# A minibinder against a Streptosporangiaceae anti-sigma factor antagonist

A tyrosine stood out in the C-terminal tail of the target, an anti-sigma factor antagonist from Streptosporangiaceae. Flanked by leucines, it lay in a hydrophobic strand that paired with a 92-residue minibinder. The structures and binding effects described here may be plausible, but all were computed and none was measured.

Target sequence: METFRMAAQHSDGSVLVTITGELDIATRPELCDYVDRLLRPRPGTLVLDLSEVTFMDACGLGALIILRRHATERGTRLAICGASSAVSSVISMTGLTPFFPVSPEAAAPFDGPQRRPPPEHVSTGTGGSGLYLIVGGNRFNL

Starting binder: SSETLIIIFEKEGDKINAYRELIPGKVDAYVNFGDKEKLELGEKIAEAIREVFKEAGTKKPTPEVIEKLVDKVKEILEKYENVLVTLVFNLN

A model of the two together, with the target as the first chain:
């Protein structure tokens, strides 16, 4: 736990959660529990700052998927204002960038300006296949 | 009304973990950073999955089909390290 920290800031119907350290099987329960308590009042937007996350694996990504689902169930919009290379690498290699776009402007109510990275999601136009595999960032239609 | 079933496989030490998540919406990923050293593995996994579908006579992700897919992918990944595998079922 020494390297894992979470902090929350509230502003204008939004809550910003800053996460430092490792996102994995050991820290996932703490993260989900912490954020679920912040979601109970049903804020308009939940903003995650993952720029200080030093390590993330598939279990950590599973936590982000769960948080997205829990926010949606409460009518809360999920935004990510920053992502470290560890975070963005896993999201990119798993093909989940469209569900976790980074929006630096989501942090604007809390402190200072951030620049929005361009979305990298573009449909390949492969058409019709709703079933595919991603391995090492390569897509295989099934 | 559309949903996506995502299964993520990761080798952790000697264990291969499979994480299953059902999320709202459709996922259609574009990926620019393919690791060419993983192409042969990806083709091997894709063929194994297609064989499961052929044997089952369906591509629908019933619990039985999913269990067979998971077992096959885990078997292939026993000899690999540092690999994340994502399987996406866009559901109606």
């Amino acid at each position: 736990m020494e390297t894992f920290r979470m902090a929350a800031q509230h502003s204008d119907g939004s809550v910003l959660v800053t996460i430092t350290g490792e996102l994995d099987i050991a820290t996932r329960p703490e993260l989900c529990d912490y954020v679920d308590r912040l979601l109970r009042p049903r804020p308009g937007t939940l903003v995650l700052d993952l720029s200080e996350v030093t390590f993330m694996d598939a279990c950590g990504l599973g936590a982000l998927i769960i948080l997205r689902r829990h926010a949606t169930e409460r009518g809360t919009r999920l935004a990510i204002c920053g992502a470290s290379s560890a975070v963005s690498s896993v999201i990119s290699m798993t093909g989940l960038t469209p569900f976790f776009p980074v929006s630096p402007e989501a942090a604007a109510p809390f402190d200072g300006p951030q620049r929005r990275p361009p979305p990298e999601h573009v449909s390949t136009g492969t058409g019709g296949s709703g079933l595919y595999l991603i391995v090492g960032g390569n897509r295989f239609n099934l | 009304s559309s949903e996506t079933l995502i299964i993520i496989f990761e080798k952790e030490g000697d264990k291969i973990n499979a994480y299953r998540e059902l999320i709202p919406g459709k996922v259609d990923a574009y990926v620019n950073f393919g690791d060419k050293e993983k192409l042969e593995l990806g083709e091997k996994i894709a063929e194994a999955i297609r064989e499961v579908f052929k044997e089952a006579g369906t591509k629908k992700p019933t619990p039985e089909v999913i269990e067979k897919l998971v077992d096959k992918v885990k078997e292939i990944l026993e000899k690999y390290e540092n690999v994340l595998v994502t399987l996406v079922f866009n559901l109606n």

The binder's third strand made backbone hydrogen bonds to Gly130, Tyr132 and Ile134 of the target, while its first helix covered the tail's side chains. Its first two strands reached a helical face of the target that carried Ile65, Arg69, Leu96 and Phe99.

## The long loop and the sheet

The D28I+D35L+L87E variant, built from the starting design, was predicted to be the weaker binder. In the binder's long loop, Asp28 had formed a salt bridge with target Arg139 and Asp35 had lain against target Gly136. Binder Leu87 had grazed hydrophobic tail residues, probably poor company for a glutamate. The variant could not be placed reliably, and no single substitution could be blamed.

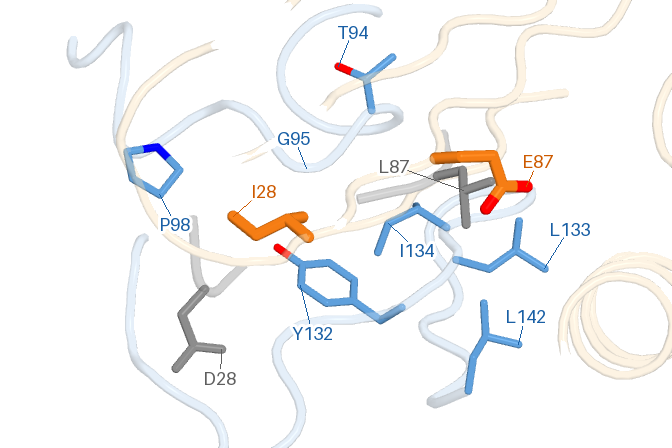
D28I and L87E laid onto the earlier pose near target Pro98, Tyr132 and Leu133, with old side chains gray, new ones orange and target residues blue. These views use one predicted model apiece and draw its polar contacts as dashes; some don't hold up in repeat predictions, and the text doesn't count them.

The E10L substitution enhanced predicted affinity and gave the new working design. On the binder's first strand, Glu10 had only brushed target Ala58 and Cys59, whereas leucine settled against target Gly62. A helical glycine leaves a shallow hollow, which probably suited a hydrocarbon better than a carboxylate.

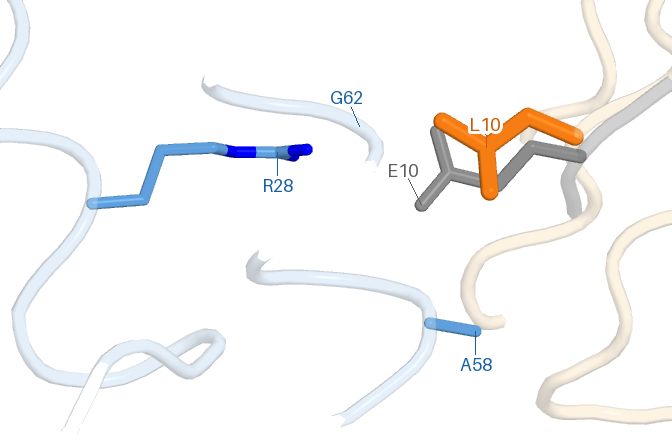
E10L, with the old binder laid onto the new pose, near target Arg28, Ala58 and Gly62.

According to the structural model, G42W+T86W sharply decreased binding. Binder Gly42, in the first helix, had sat close to target Leu133, Val135 and Phe140, and binder Thr86, in the third strand, had hydrogen-bonded to the backbone of target Thr94. No dependable pose emerged, but one or both indoles may have lacked room.

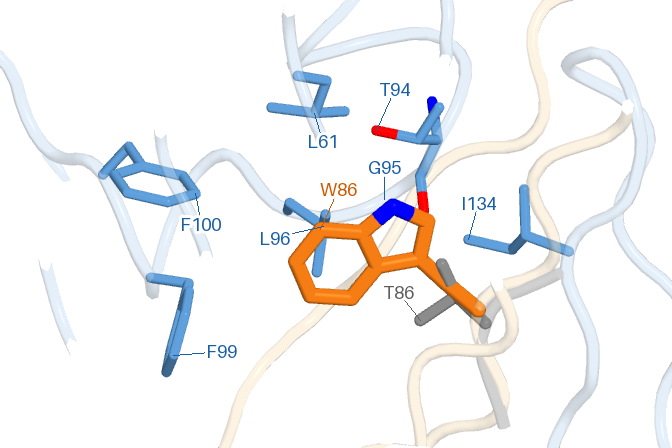
T86W laid onto the earlier pose, among target Thr94, Leu96 and Ile134.

Given V27F+N90E, the model expected improved binding, and both were carried forward. In the binder's loop, Val27 had rested on target Pro98, while phenylalanine spread across Gly95, Leu96, Pro98 and Phe99, a largely nonpolar patch suited to a flat ring. Binder Glu90 kept the strand's backbone pairing with target Gly130. The pair prevailed despite losing the salt bridge to target Arg139.

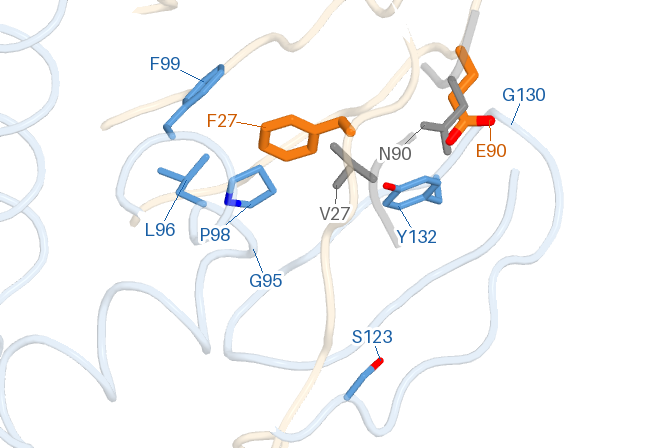
V27F and N90E with target Leu96, Pro98, Phe99 and Gly130.

Built from this working design, the F27M variant was the weaker binder in the prediction. Methionine still reached target Leu96 and Pro98 but gave up Gly95 and Phe99. A flexible hydrophobic chain apparently could not match the ring's breadth.

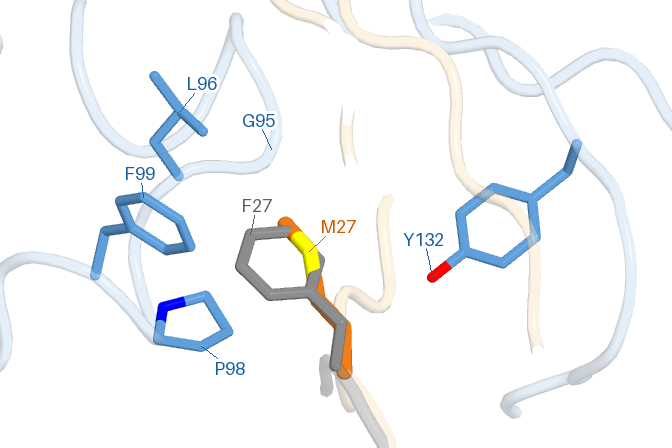
F27M beside target Gly95, Leu96, Pro98 and Phe99.

## The third strand and the first helix

The T86V substitution reduced computed affinity. Valine has nearly the shape of threonine, with a methyl in place of the hydroxyl. It preserved the backbone pairing with target Ile134 and touched Leu96, but lost the hydrogen bond to the Thr94 backbone, which seemed worth more than the added packing.

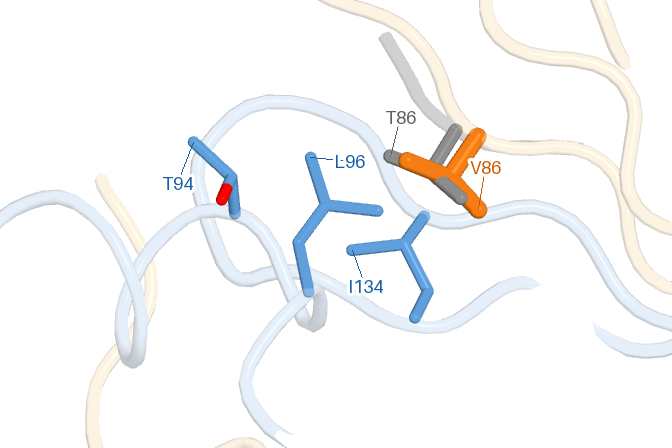
T86V with target Thr94, Leu96 and Ile134.

In the model, R50Y+T86Y greatly decreased binding. Arg50, in the binder's helix, had held the end of the target's tail through the Asn141 backbone and Leu142. The pose shifted, leaving Tyr50 against target Ile25, while Tyr86 stayed with target Ile134 but lacked the bond to Thr94. Either lost anchor could have contributed.

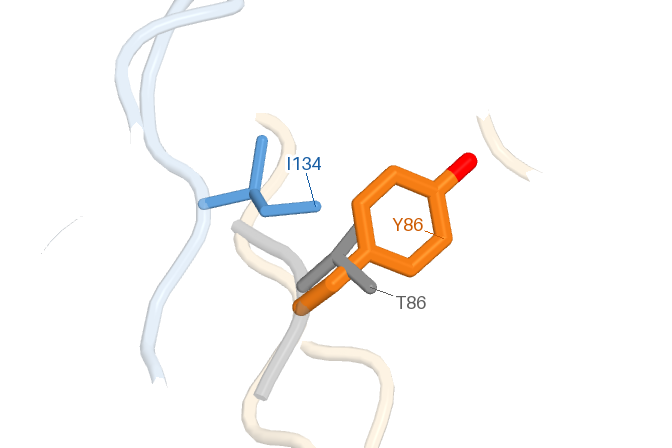
T86Y beside target Ile134, with the old binder laid onto the new pose.

With T86I, binding was expected to be much diminished. Like valine, isoleucine traded the bond to target Thr94 for contact with Leu96. Binder Ile8 and Leu84 also lost their hold on that leucine, and binder Glu21 lost its salt bridge to target Arg69, suggesting that the extra bulk disturbed the neighbouring sheet.

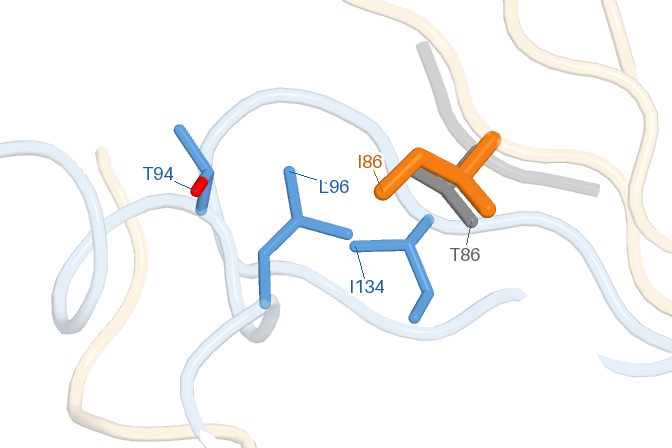
T86I with target Thr94, Leu96 and Ile134.

The L39S variant was modelled as a far weaker binder than the working design. Leu39, in the binder's helix, had leaned on target Asn138. Serine offers less surface and favors helices less, so packing or helix stability may have suffered, though there was no reliable pose to inspect.

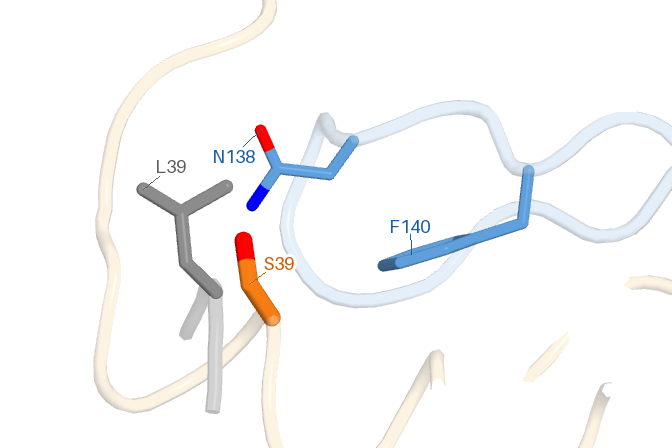
L39S near target Asn138 and Phe140.

The V88F substitution lowered predicted affinity. On the binder's third strand, the ring kept valine's contacts with target Tyr132 and added Gly95 and Ile134. However, binder Phe27 lost its contact with target Leu96 and its hydrogen bond to Tyr132, as though the two phenylalanines competed for space.

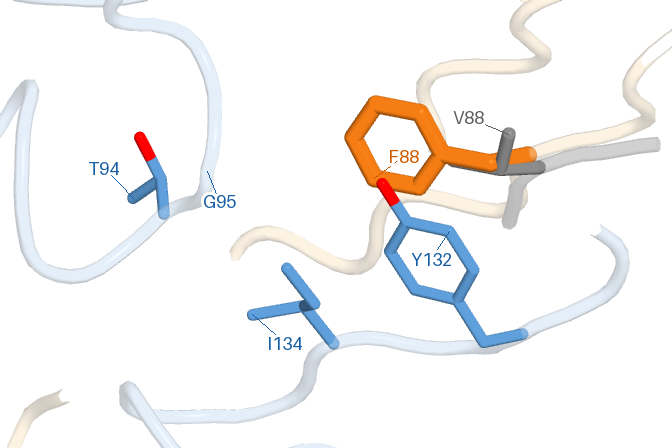
V88F among target Gly95, Tyr132 and Ile134.

## The loop between the target's helices and tail

The structural model indicated that A29P+V31E+I49V decreased binding steeply. In the binder's loop, Pro29 retained alanine's contacts and added target Ile134, but Glu31 lost valine's contact with target Gly137 and found no steady partner. Val49, in the binder's helix, still touched target Leu142. A stiffened loop or a misplaced charge was possible, but the contacts hardly explained so large a drop.

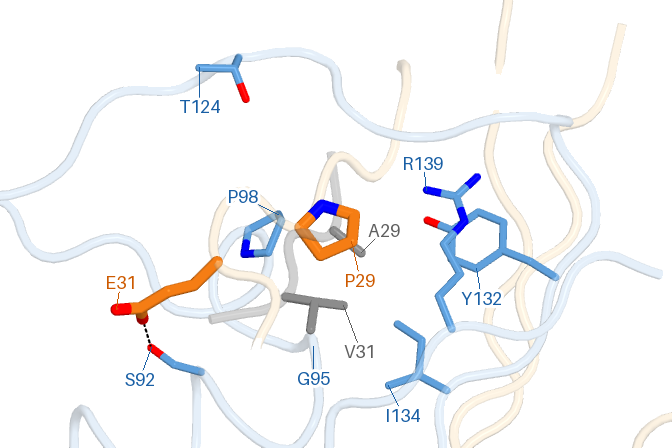
A29P and V31E near target Gly95, Tyr132, Ile134 and Arg139.

Given the reversion F27V, the model expected greatly diminished binding. Valine held target Pro98 but could not reach Gly95, Leu96 or Phe99. Because binder Glu90 stayed in place, this isolated the ring's contribution and suggested that it had driven the earlier paired gain.

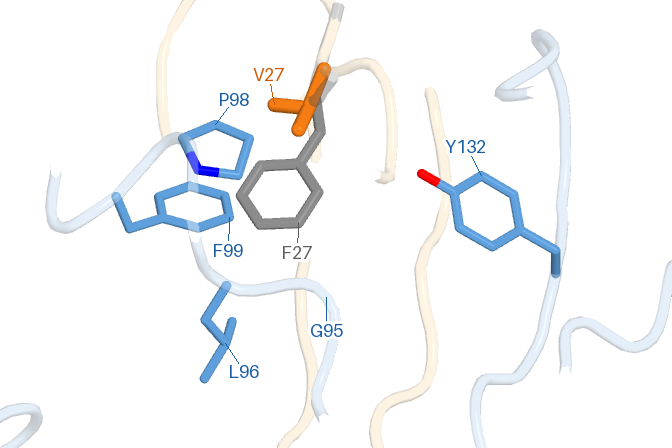
F27V beside target Gly95, Leu96, Pro98 and Phe99.

## The sheet against the helical face

The I49N+L84V+L87V variant came out as much the weaker binder in the prediction. Binder Ile49 had contacted target Leu142. On the binder's third strand, Leu84 had met target Leu61, Thr94 and Leu96, and Leu87 had met target Leu133. All three substitutions removed hydrophobic surface, a likely cost, although no trustworthy pose was obtained.

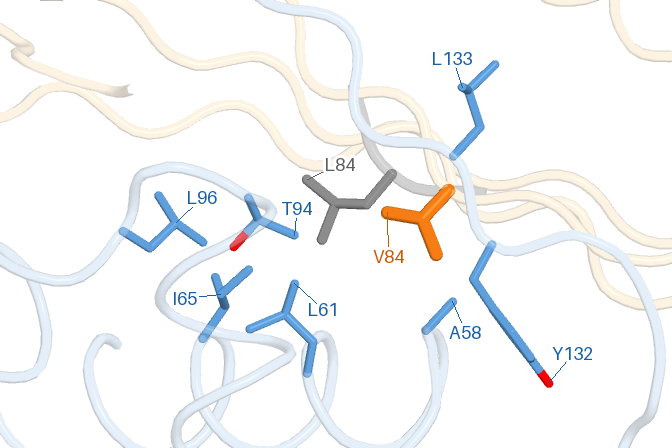
L84V near target Leu61, Thr94 and Leu96.

Together, L10V+E12R+V85L severely reduced computed affinity. On the binder's first strand, Leu10 had touched target Ala58 and Glu12 had formed a salt bridge with target Arg28. Binder Val85 had fitted against target Leu133 and Val135. Arginine facing arginine could have been repulsive, but with the complex unresolved, altered packing was also possible.

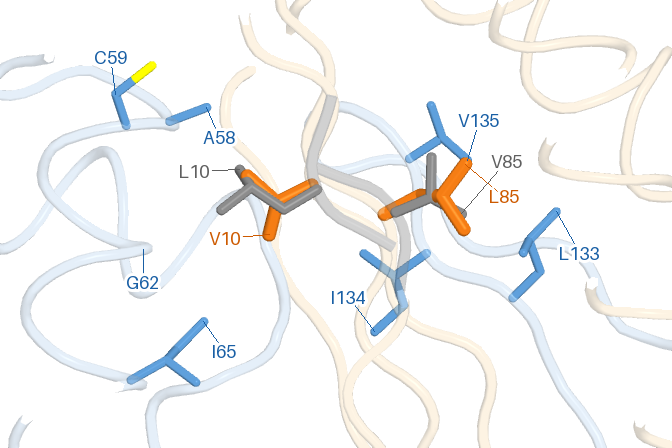
V85L and L10V laid onto the earlier pose, near target Ala58, Gly62, Leu133 and Val135.

According to the model, E12V decreased binding. Valine kept the contact with target Cys59 but could not pair with Arg28, which pointed to the charge as the useful feature of binder Glu12.

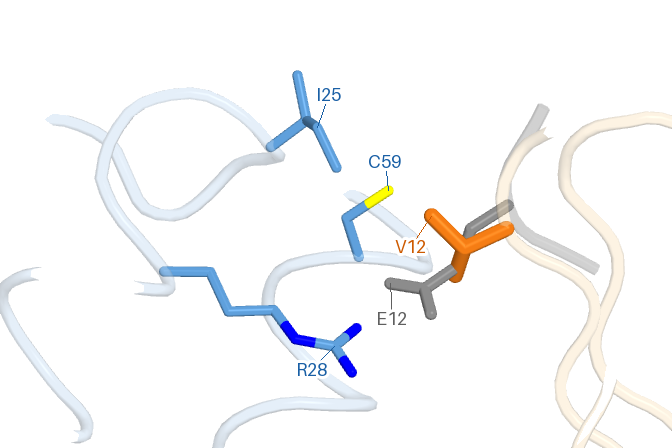
E12V with target Ile25, Arg28 and Cys59.

## The loop's rim and the strand ends

For D28N+Y30E+F33Y, the expectation was improved binding, and all three entered the working design. In the binder's loop, Asn28 only skimmed target Pro98, Thr124 and Tyr132, Glu30 gave up the tyrosine's contact with target Ser123, and Tyr33 lay loosely near target Met93. Binder Leu39 picked up target Phe140, but the contacts offered no clear explanation or way to divide the credit.

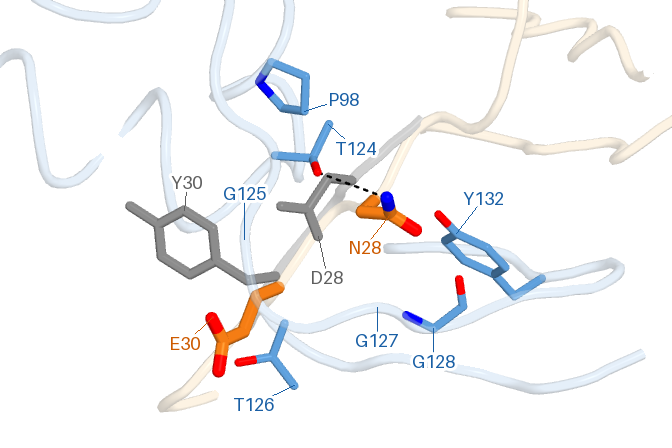
Y30E and D28N near target Pro98, Thr124, Gly125 and Tyr132.

Made from that design, the E12D+F89S variant was predicted to bind far more weakly. Aspartate kept the charge but lost the salt bridge to target Arg28, presumably for want of reach. On the binder's third strand, serine scarcely met target Leu131, where Phe89 had packed. The two losses could not be separated.

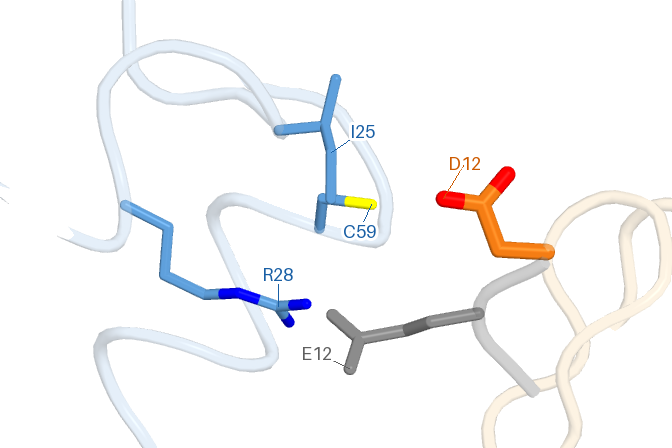
E12D with target Ile25, Arg28 and Cys59.

The L84W substitution enhanced modelled affinity and was kept. Like leucine, tryptophan contacted target Leu61 and Thr94, but it left Leu96 and extended to Asp57, Ala58 and Val90. This end of the binder's third strand apparently had room for a broad ring. Binder Leu10 also gained target Leu61, and binder Tyr19 hydrogen-bonded to target Arg28, although a salt bridge to target Arg68 was lost.

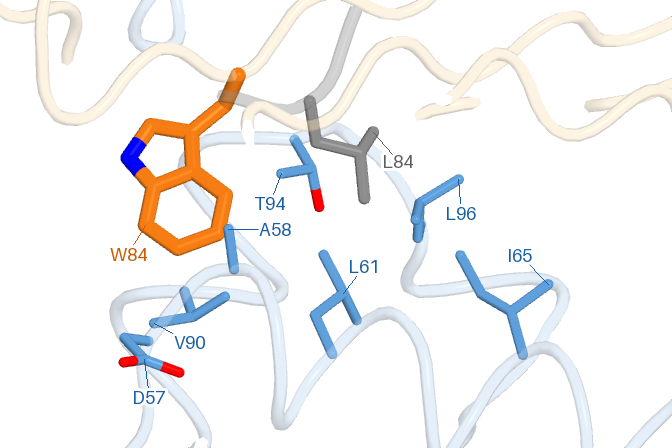
L84W among target Asp57, Ala58, Leu61, Val90 and Thr94.

In the structural model, F89Y left binding essentially unaffected, and the binder retained Phe89. Either ring lay against target Leu131, and the added hydroxyl found no evident partner.

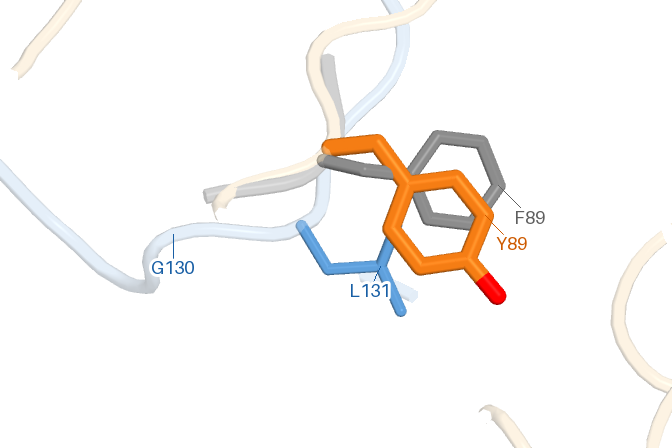
F89Y beside target Gly130 and Leu131.

## The whole interface

The best design combined E10L+V27F+D28N+Y30E+F33Y+L84W+N90E and was predicted to bind far better than the starting one.

Final binder: SSETLIIIFLKEGDKINAYRELIPGKFNAEVNYGDKEKLELGEKIAEAIREVFKEAGTKKPTPEVIEKLVDKVKEILEKYENVWVTLVFELN

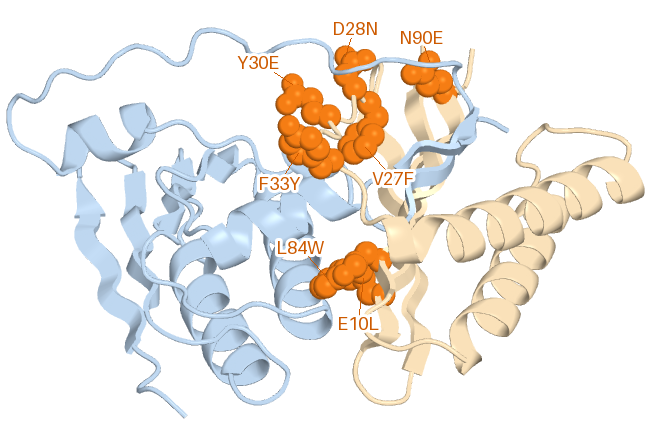
The final complex, with the target pale blue, the binder pale orange and side chains that differ from the start as orange spheres.

The predictions favored a binder that paired its third strand with the target's tail and laid hydrophobic side chains on the adjoining helices. They preferred phenylalanine at binder position 27, over target Gly95 to Phe99, tryptophan at 84, between target Ala58 and Thr94, and leucine at 10, near target Leu61. Along the tail, they supported keeping binder Leu39 and, less certainly, an aromatic ring at 89, Arg50 and nonpolar residues at 31, 49, 85 and 87, since the losses there came from combined substitutions.

Among polar contacts, the predictions favored the hydroxyl of binder Thr86 on the backbone of target Thr94, and the carboxylate of binder Glu12 reaching target Arg28. They argued against trading either for hydrophobic packing, against shrinking binder positions 27 or 39, and against a bulky ring at 88. Added bulk appeared to help only where the target offered unoccupied surface and the hydrogen bonds anchoring the third strand survived.